Interviewer: The target is a bacterial metal-dependent hydrolase.

Target sequence: MRTVGHIITSAGVSCASYYVYRSRKAALASFLVGFLIDLDHIFDYVRAHGWKFNWVMFKEASHENYSGKLYLPLHSYELLALFFLLFKGKSRQPYRVGITVSILTHLLLDQRCNPSRKVGTYFLASRIRKRFNANQILHPDYRTASHNHSHQRKHKH

Starting minibinder: DPPPDIIIVYLTILFQALKVLNDKEAKKEAVKLVKKATGKSKKKQKKGLKKLAKFFRKQAKKKAKNGDDEDEVDVLFAFAFISEAKLANL

Structure prediction before any mutation:
Amino acid sequence: MRTVGHIITSAGVSCASYYVYRSRKAALASFLVGFLIDLDHIFDYVRAHGWKFNWVMFKEASHENYSGKLYLPLHSYELLALFFLLFKGKSRQPYRVGITVSILTHLLLDQRCNPSRKVGTYFLASRIRKRFNANQILHPDYRTASHNHSHQRKHKH
Amino acid sequence: DPPPDIIIVYLTILFQALKVLNDKEAKKEAVKLVKKATGKSKKKQKKGLKKLAKFFRKQAKKKAKNGDDEDEVDVLFAFAFISEAKLANL
């Protein structure tokens, strides 16, 4: 569901980028980054589990933060701002603008639509201050589910 | 053709920082400093960005002292950081 929404909005940004700059390569880049930014979940998975990829472990890392850490380095407003400030050049301008708008749209959609997000989830400074601890970065309802699991164990013993 | 895109990212982060201030007088002061930071001369831009970063750091520390939401404190510090990065890039 969220991935499809990012694909659709990325297509819209890509079309607008092509209309403005008439660069097929820049429009393609804008399209791809708009939904491929979520590949940083692979970074979080590899950091937690190494190169032993399997579907069950990937699903847990993506949905339940099995490792207890939430890095998501590409989901950062600060890094996007730094990218824009540093990625200068006349020939780079269609890419600079297209990529920036595409990623910004992705982050705004995630912030609006992610039920587990807090005010600071997509700010790198907040994740750094929390030592990338997923239980502090995400909404308390995530931890309530963990408490229910512990309570059920108590009843069994 | 100087695109307004650097303004778009900066303004997006600013808007979120303004929402966290929760104080009408603090918001008014922040808007004044933003107008200075987006002025025509680089000298005014540098002065405005320096004051804006200092202002938002002060507000972040104030919220932290009051025991306010830590995420709100982090957003204010993040905006101060981006303002300093923009200043260094002038």
């Amino acid at each position: 569901m969220r991935t499809v929404g990012h694909i659709i909005t990325s297509a819209g940004v890509s079309c607008a980028s092509y209309y403005v700059y008439r660069s097929r390569k820049a429009a393609l880049a804008s399209f791809l980054v708009g939904f491929l930014i979520d590949l940083d979940h692979i970074f979080d998975y590899v950091r937690a589990h190494g190169w032993k990829f399997n579907w069950v472990m990937f699903k847990e890392a993506s949905h339940e933060n099995y490792s207890g850490k939430l890095y998501l380095p590409l989901h950062s407003y600060e890094l996007l701002a730094l990218f824009f400030l540093l990625f200068k050049g006349k020939s780079r301008q269609p890419y600079r603008v297209g990529i920036t708008v595409s990623i910004l749209t992705h982050l705004l959609l995630d912030q609006r639509c992610n039920p587990s997000r807090k005010v600071g989830t997509y700010f790198l400074a907040s994740r750094i201050r929390k030592r990338f601890n997923a239980n502090q970065i995400l909404h308390p309802d995530y931890r309530t589910a963990s408490h229910n699991h512990s309570h059920q164990r108590k009843h069994k013993h | 053709d100087p695109p307004p895109d650097i303004i778009i990212v900066y303004l997006t982060i600013l808007f979120q920082a303004l929402k966290v201030l929760n104080d009408k007088e603090a918001k008014k002061e922040a808007v004044k400093l933003v107008k200075k930071a987006t002025g025509k001369s680089k000298k005014k831009q540098k002065k405005g960005l320096k004051k804006l970063a200092k202002f938002f750091r002060k507000q972040a520390k104030k919220k932290a002292k009051n025991g306010d939401d830590e995420d709100e404190v982090d957003v204010l510090f993040a905006f101060a950081f981006i303002s300093e990065a923009k200043l260094a890039n002038l």

Designer: All structures and binding effects here are predicted from computer models, not measured.

Interviewer: The first candidate gives the binder glutamate in place of Pro3, leucine in place of Ile6 and valine in place of Tyr10. Would that be expected to raise or lower binding?

Designer: Lower it sharply, most likely. Position 3, in a loop, and position 10, in the first helix, have no steady target contact before or after. Ile6 lies against the target's Phe84 and Leu85, while leucine keeps only Phe84. The binder's Val9, Ile13 and Phe81 also lose contacts. Nonpolar packing may suffer, but no single swap can be blamed. The start remains the working design.

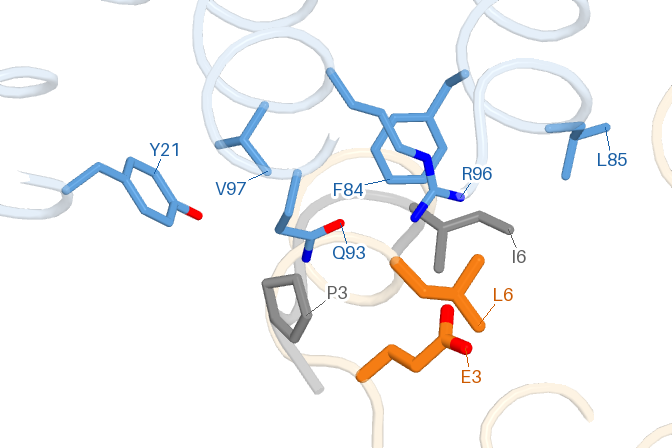
Leucine in place of Ile6 and glutamate in place of Pro3, with the target's Phe84, Leu85 and Val97; old side chains are gray, new ones orange and target residues blue. In every panel, a dashed line is a polar contact in that particular model; only those that persist from model to model count as bonds in the text.

Interviewer: Is predicted binding lower or higher with alanine in place of the binder's Val34?

Designer: Higher, by prediction. Neither side chain at this second-helix position holds a contact with the target, so the contacts don't explain the gain. This becomes the working design.

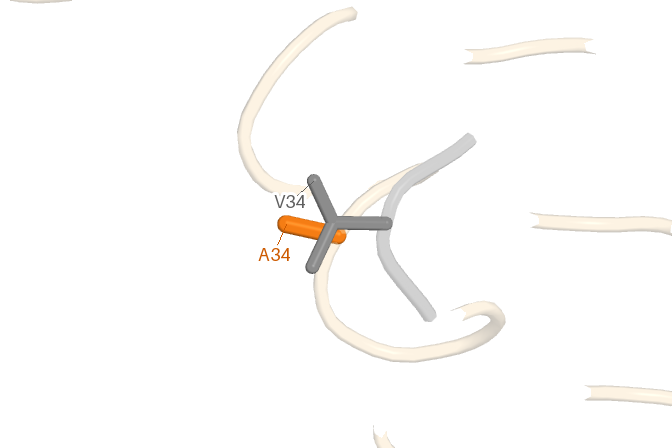
Alanine in place of Val34, with no target residue near enough to draw.

Interviewer: Would proline in place of the binder's Glu70 be a step backward?

Designer: Yes, predicted binding worsens greatly, and the model cannot place the binder reliably. Glu70, in the fourth helix, forms a salt bridge with the target's Arg129. Proline removes the charge and constrains the backbone, and either could matter. Glu70 stays.

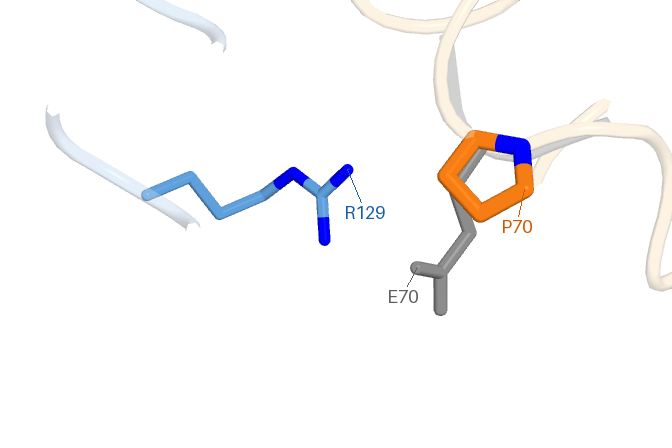
Proline in place of Glu70, overlaid on the earlier pose beside the target's Arg129.

Interviewer: Compare the working design with a candidate carrying glycine in place of Ala78. Which is predicted to bind more tightly?

Designer: The working design, by a wide predicted margin. The binder's Ala78, in the fourth helix, rests against the target's Glu78 and Phe123, whereas glycine only grazes Phe123. The binder's Ile13 and Gln16 lose Phe123 too, despite new contacts elsewhere. Removing the methyl group may loosen that cluster in this particular sequence. Alanine is kept.

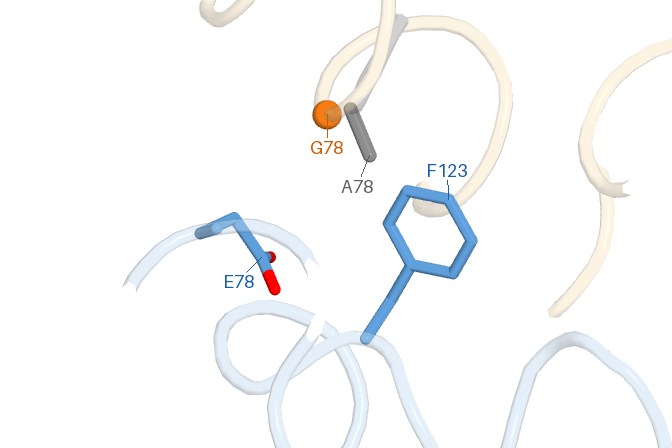
Glycine in place of Ala78, with the target's Glu78 and Phe123.

Interviewer: Would methionine in place of Pro3, glutamate in place of Ile6 and arginine in place of Asp74 be expected to raise or lower binding?

Designer: Lower it greatly, most likely, and no dependable pose emerges. The binder's Pro3 has no steady partner, but Ile6 meets the target's Phe84, a poor neighbor for a charge. Asp74, in the fourth helix, hydrogen-bonds to the target's Ser126 and pairs with Arg129, which arginine would tend to repel. Either mismatch could contribute, and none of the swaps is kept.

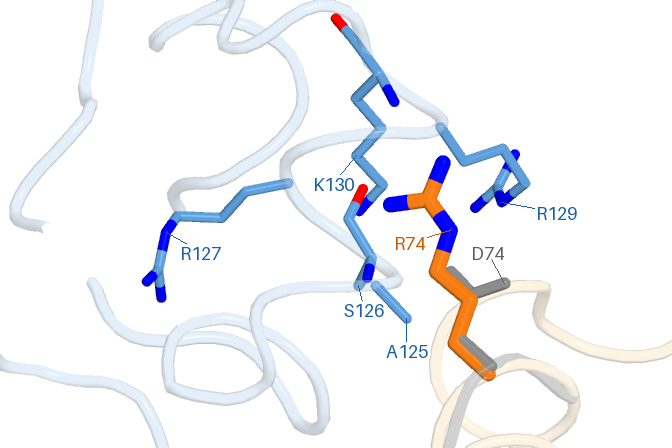
Arginine in place of Asp74, overlaid on the earlier pose near the target's Ser126, Arg129 and Lys130.

Interviewer: Is modelled binding lower or higher with asparagine in place of Ile13, aspartate in place of Glu70 and glutamate in place of Asp71?

Designer: Far lower, the model predicts, with the binder's placement uncertain. Its Ile13, in the first helix, sits against the target's Tyr77 and Phe123, rings that should suit a nonpolar side chain better than asparagine. Glu70 pairs with the target's Arg129, while Asp71 pairs with Lys130 and hydrogen-bonds to the Gly120 backbone. Both acids keep their charge but change their reach. The effects can't be separated, and the working design stands.

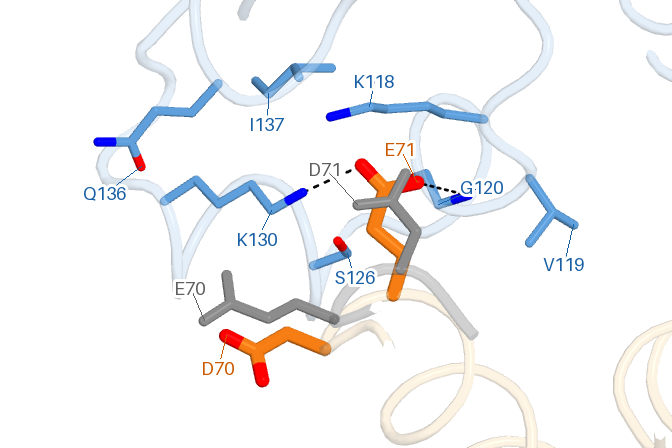
Glutamate in place of Asp71 and aspartate in place of Glu70, near the target's Lys118, Gly120 and Lys130.

Interviewer: Would glutamate in place of Asp5, valine in place of Ile6 and threonine in place of Glu70 set the binder back?

Designer: Yes, predicted binding worsens. Asp5, in the binder's first helix, touches the target's Phe84 and Val97. Glutamate gives up Phe84 and hydrogen-bonds to Tyr21, while the new valine retains Phe84. Threonine still touches the target's Arg129 but cannot form a salt bridge, and the binder's Asp74 loses its hydrogen bond to Ser126. Those polar losses might contribute. The candidate is dropped.

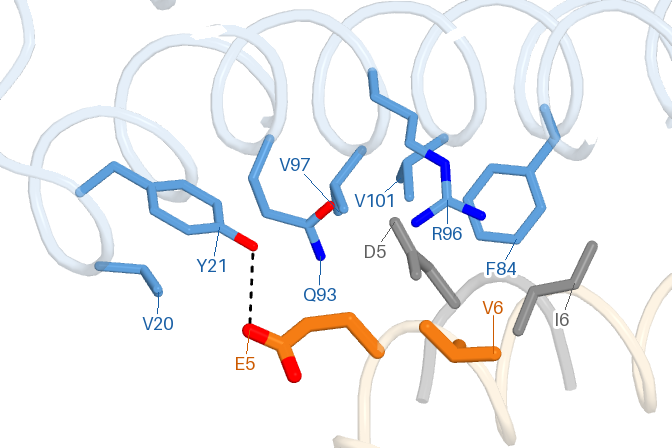
Glutamate in place of Asp5 and valine in place of Ile6, with the target's Tyr21, Phe84 and Val97.

Interviewer: Which is expected to bind more tightly, the working design or a candidate with alanine in place of Val73, glycine in place of Ala78 and phenylalanine in place of Lys86?

Designer: The candidate, by prediction, and all three fourth-helix swaps carry forward. Position 73 has no steady target contact either way, and glycine only brushes the target's Glu78, Phe123 and Ala125. Lys86 touches the target's Leu85, while phenylalanine covers both Leu85 and Phe84, a natural match for a nonpolar ring. The binder's Asp5 also gains a salt bridge to Arg96, though some other contacts fade. Glycine alone fared badly, so its companions apparently compensate, but neither is tested separately.

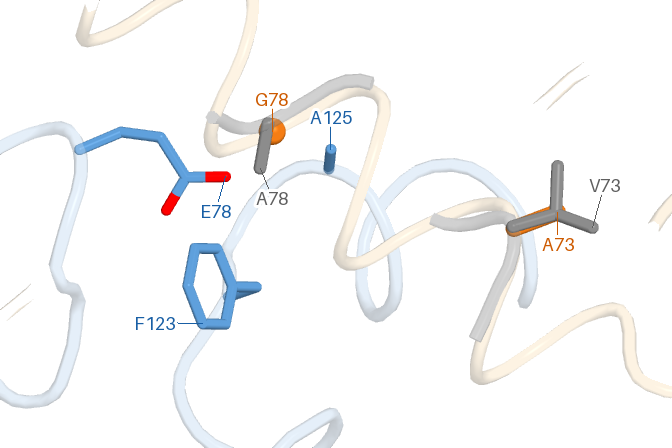
Glycine in place of Ala78 and alanine in place of Val73, with the target's Glu78, Phe123 and Ala125.

Interviewer: Are leucine in place of Ile8, phenylalanine in place of Tyr10 and alanine in place of Val31 predicted to raise or lower binding?

Designer: Neither; they would likely leave it about unchanged. These positions, in the binder's first two helices, have no steady target contact beforehand, and afterward only Leu8 skims the target's Val101. Conservative changes outside the main interface seem tolerated here. The working design stays as it is.

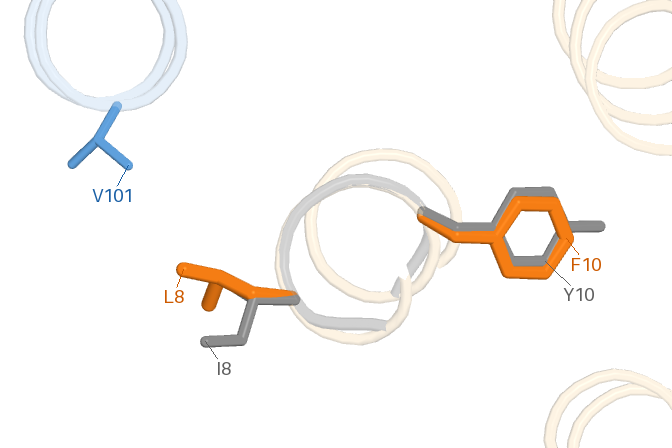
Leucine in place of Ile8 and phenylalanine in place of Tyr10, with the target's Val101.

Interviewer: Is computed binding lower or higher with asparagine in place of Thr12, glutamate in place of Gln16 and glutamate in place of Asp74?

Designer: Much lower, by prediction, and the pose becomes unreliable. In the binder's first helix, Thr12 touches the target's Leu104, while Gln16 lies against Tyr77 and Leu108 and hydrogen-bonds to Gln111. The swaps make that largely nonpolar stretch more polar. The binder's Asp74 now pairs with both Arg129 and Lys130, and a longer acid may fit poorly. Any of these could matter, and none is adopted.

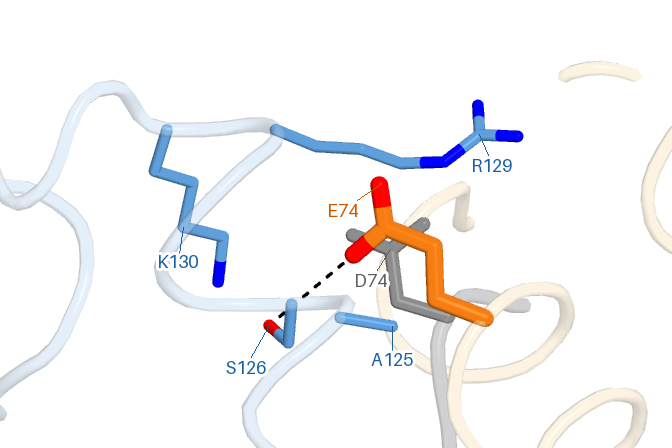
Glutamate in place of Asp74, with the target's Ser126, Arg129 and Lys130.

Interviewer: Would proline in place of Asp5, methionine in place of Gly78 and glutamine in place of Asn89 be a step backward?

Designer: Yes, a large predicted one, leaving no trustworthy placement. Proline cannot reproduce the binder's Asp5 bonds to the target's Gln93 and Arg96. Methionine may crowd the target's Glu78 and Phe123. Asn89, late in the binder's fourth helix, touches the target's Leu85 and hydrogen-bonds to Lys88, an arrangement that extra length might disturb. The cause is unresolved, and the swaps are discarded.

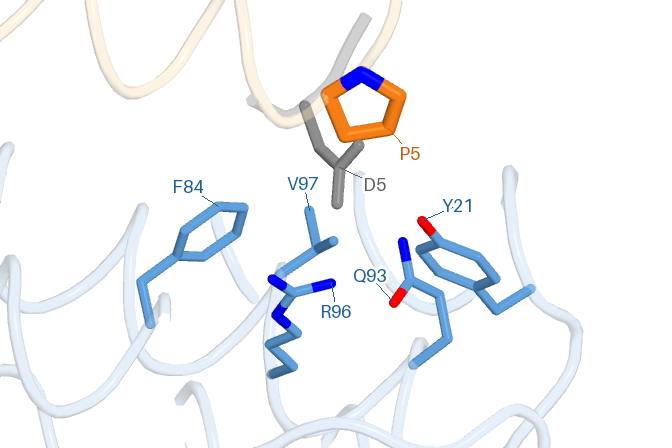
Proline in place of Asp5, with the target's Phe84, Gln93, Arg96 and Val97.

Interviewer: Compare the working design with one carrying methionine in place of Asp5, tryptophan in place of Asp74 and serine in place of Ile82. Which is predicted to bind more tightly?

Designer: The working design, by far, in the prediction; the candidate has no convincing pose. The binder loses the acids that pair with the target's Arg96, Arg129 and Lys130. Its Ile82, in the fourth helix, nestles against the target's Tyr77, Glu78 and Ala81, space that small, polar serine probably cannot fill. Each is a plausible cost, and nothing carries forward.

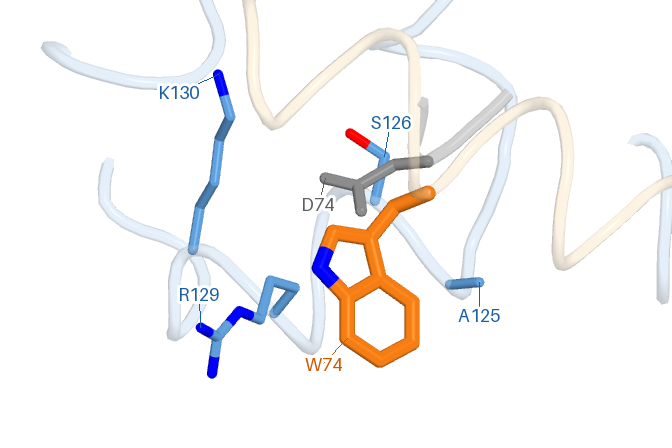
Tryptophan in place of Asp74, with the target's Ser126, Arg129 and Lys130.

Interviewer: Would isoleucine in place of the binder's Asp74, alone, be expected to raise or lower binding?

Designer: Lower it steeply, most likely, again without a credible pose. This isolates the position. Isoleucine cannot form salt bridges with the target's Arg129 and Lys130, so charge probably matters. The glutamate candidate also fared badly, hinting that length matters too, though it carried other swaps. Asp74 stays.

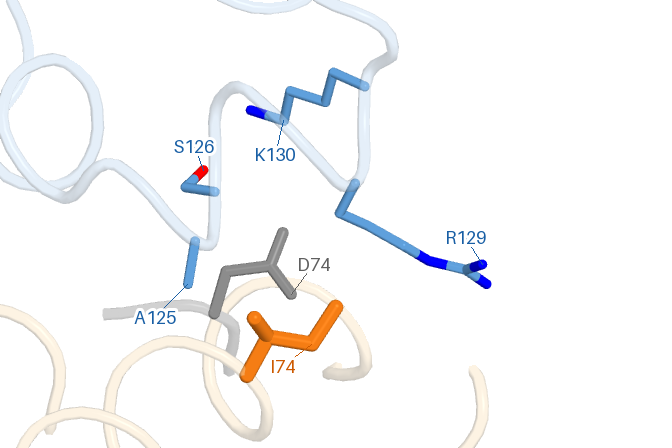
Isoleucine in place of Asp74, with the target's Ser126, Arg129 and Lys130.

Interviewer: Is predicted binding lower or higher with just valine in place of the binder's Ile6?

Designer: Neither; it is predicted to be essentially the same. Both branched, nonpolar side chains reach the target's Phe84, so the extra carbon seems dispensable. That suggests valine was not the problem alongside the earlier swaps at positions 5 and 70, although the background differs. Isoleucine remains.

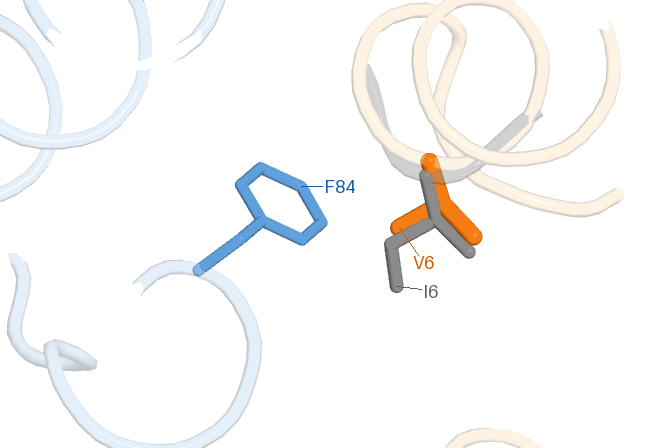
Valine in place of Ile6, with the target's Phe84.

Interviewer: Would methionine in place of Ile6, serine in place of Gln16 and tyrosine in place of Phe86 set the binder back?

Designer: Yes, predicted binding falls a long way. Methionine loses the target's Phe84, and serine loses Tyr77, Leu108 and Gln111, while tyrosine keeps Phe84 and Leu85. The binder shifts, and its Asp5, Val9 and Ile13 shed contacts. That points toward a loosened first helix, without clearing tyrosine. The working design holds.

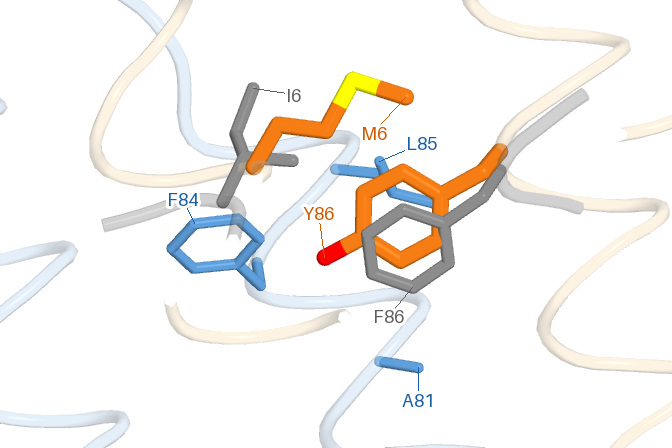
Tyrosine in place of Phe86 and methionine in place of Ile6, with the target's Ala81, Phe84 and Leu85.

Interviewer: Which is expected to bind more tightly, the working design or a candidate with glutamate in place of Asp71, alanine in place of Phe81 and methionine in place of Asn89?

Designer: The working design is strongly favored in the prediction, and the candidate's position is uncertain. The binder's Asp71 pairs with the target's Lys118 and Lys130, and lengthening it may upset that geometry. Alanine removes a fourth-helix ring that lies against the target's Glu78 and Leu82, and methionine gives up the hydrogen bond to Lys88. Their shares of the loss are unknown, and none is kept.

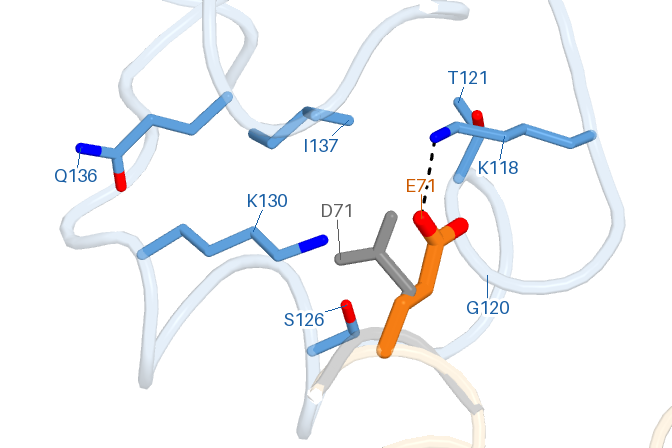
Glutamate in place of Asp71, with the target's Lys118, Gly120 and Lys130.

Interviewer: Which design comes out best overall?

Designer: The one with alanine in place of Val34 and Val73, glycine in place of Ala78 and phenylalanine in place of Lys86. It has a confidently modelled interface and better predicted binding than the start.

Final sequence: DPPPDIIIVYLTILFQALKVLNDKEAKKEAVKLAKKATGKSKKKQKKGLKKLAKFFRKQAKKKAKNGDDEDEADVLFGFAFISEAFLANL

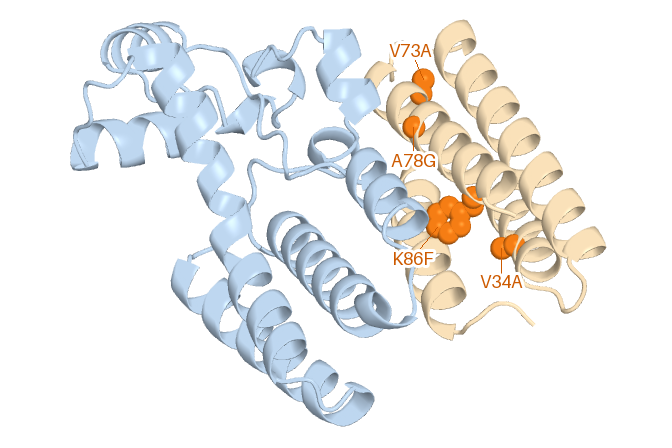
The final complex, with the target pale blue, the binder pale orange and side chains that differ from the start as orange spheres.

Interviewer: What does this target want from a binder?

Designer: The predictions favor nonpolar packing flanked by acids, supplied by the binder's first and fourth helices. The clearest single-swap evidence supports Glu70 and Asp74, facing the target's Arg129 and Lys130. Asp71 extends that acidic patch toward Lys118, and Asp5 meets Arg96.

For packing, they favor isoleucine or valine at binder position 6 and phenylalanine at 86, against the target's Phe84. The binder's Val9, Ile13, Val75, Phe81 and Ile82 cover a surface including the target's Tyr77, Leu82, Leu104 and Phe123. Its Gln16 and Asn89 add hydrogen bonds to Gln111 and Lys88. Position 78 seems to suit a small residue, with glycine favored only alongside other swaps.

They disfavor removing or reversing the acidic charges, putting proline at position 70, and making the packing residues polar or much smaller. Even resizing an acid looks risky, though these warnings rest largely on combined swaps.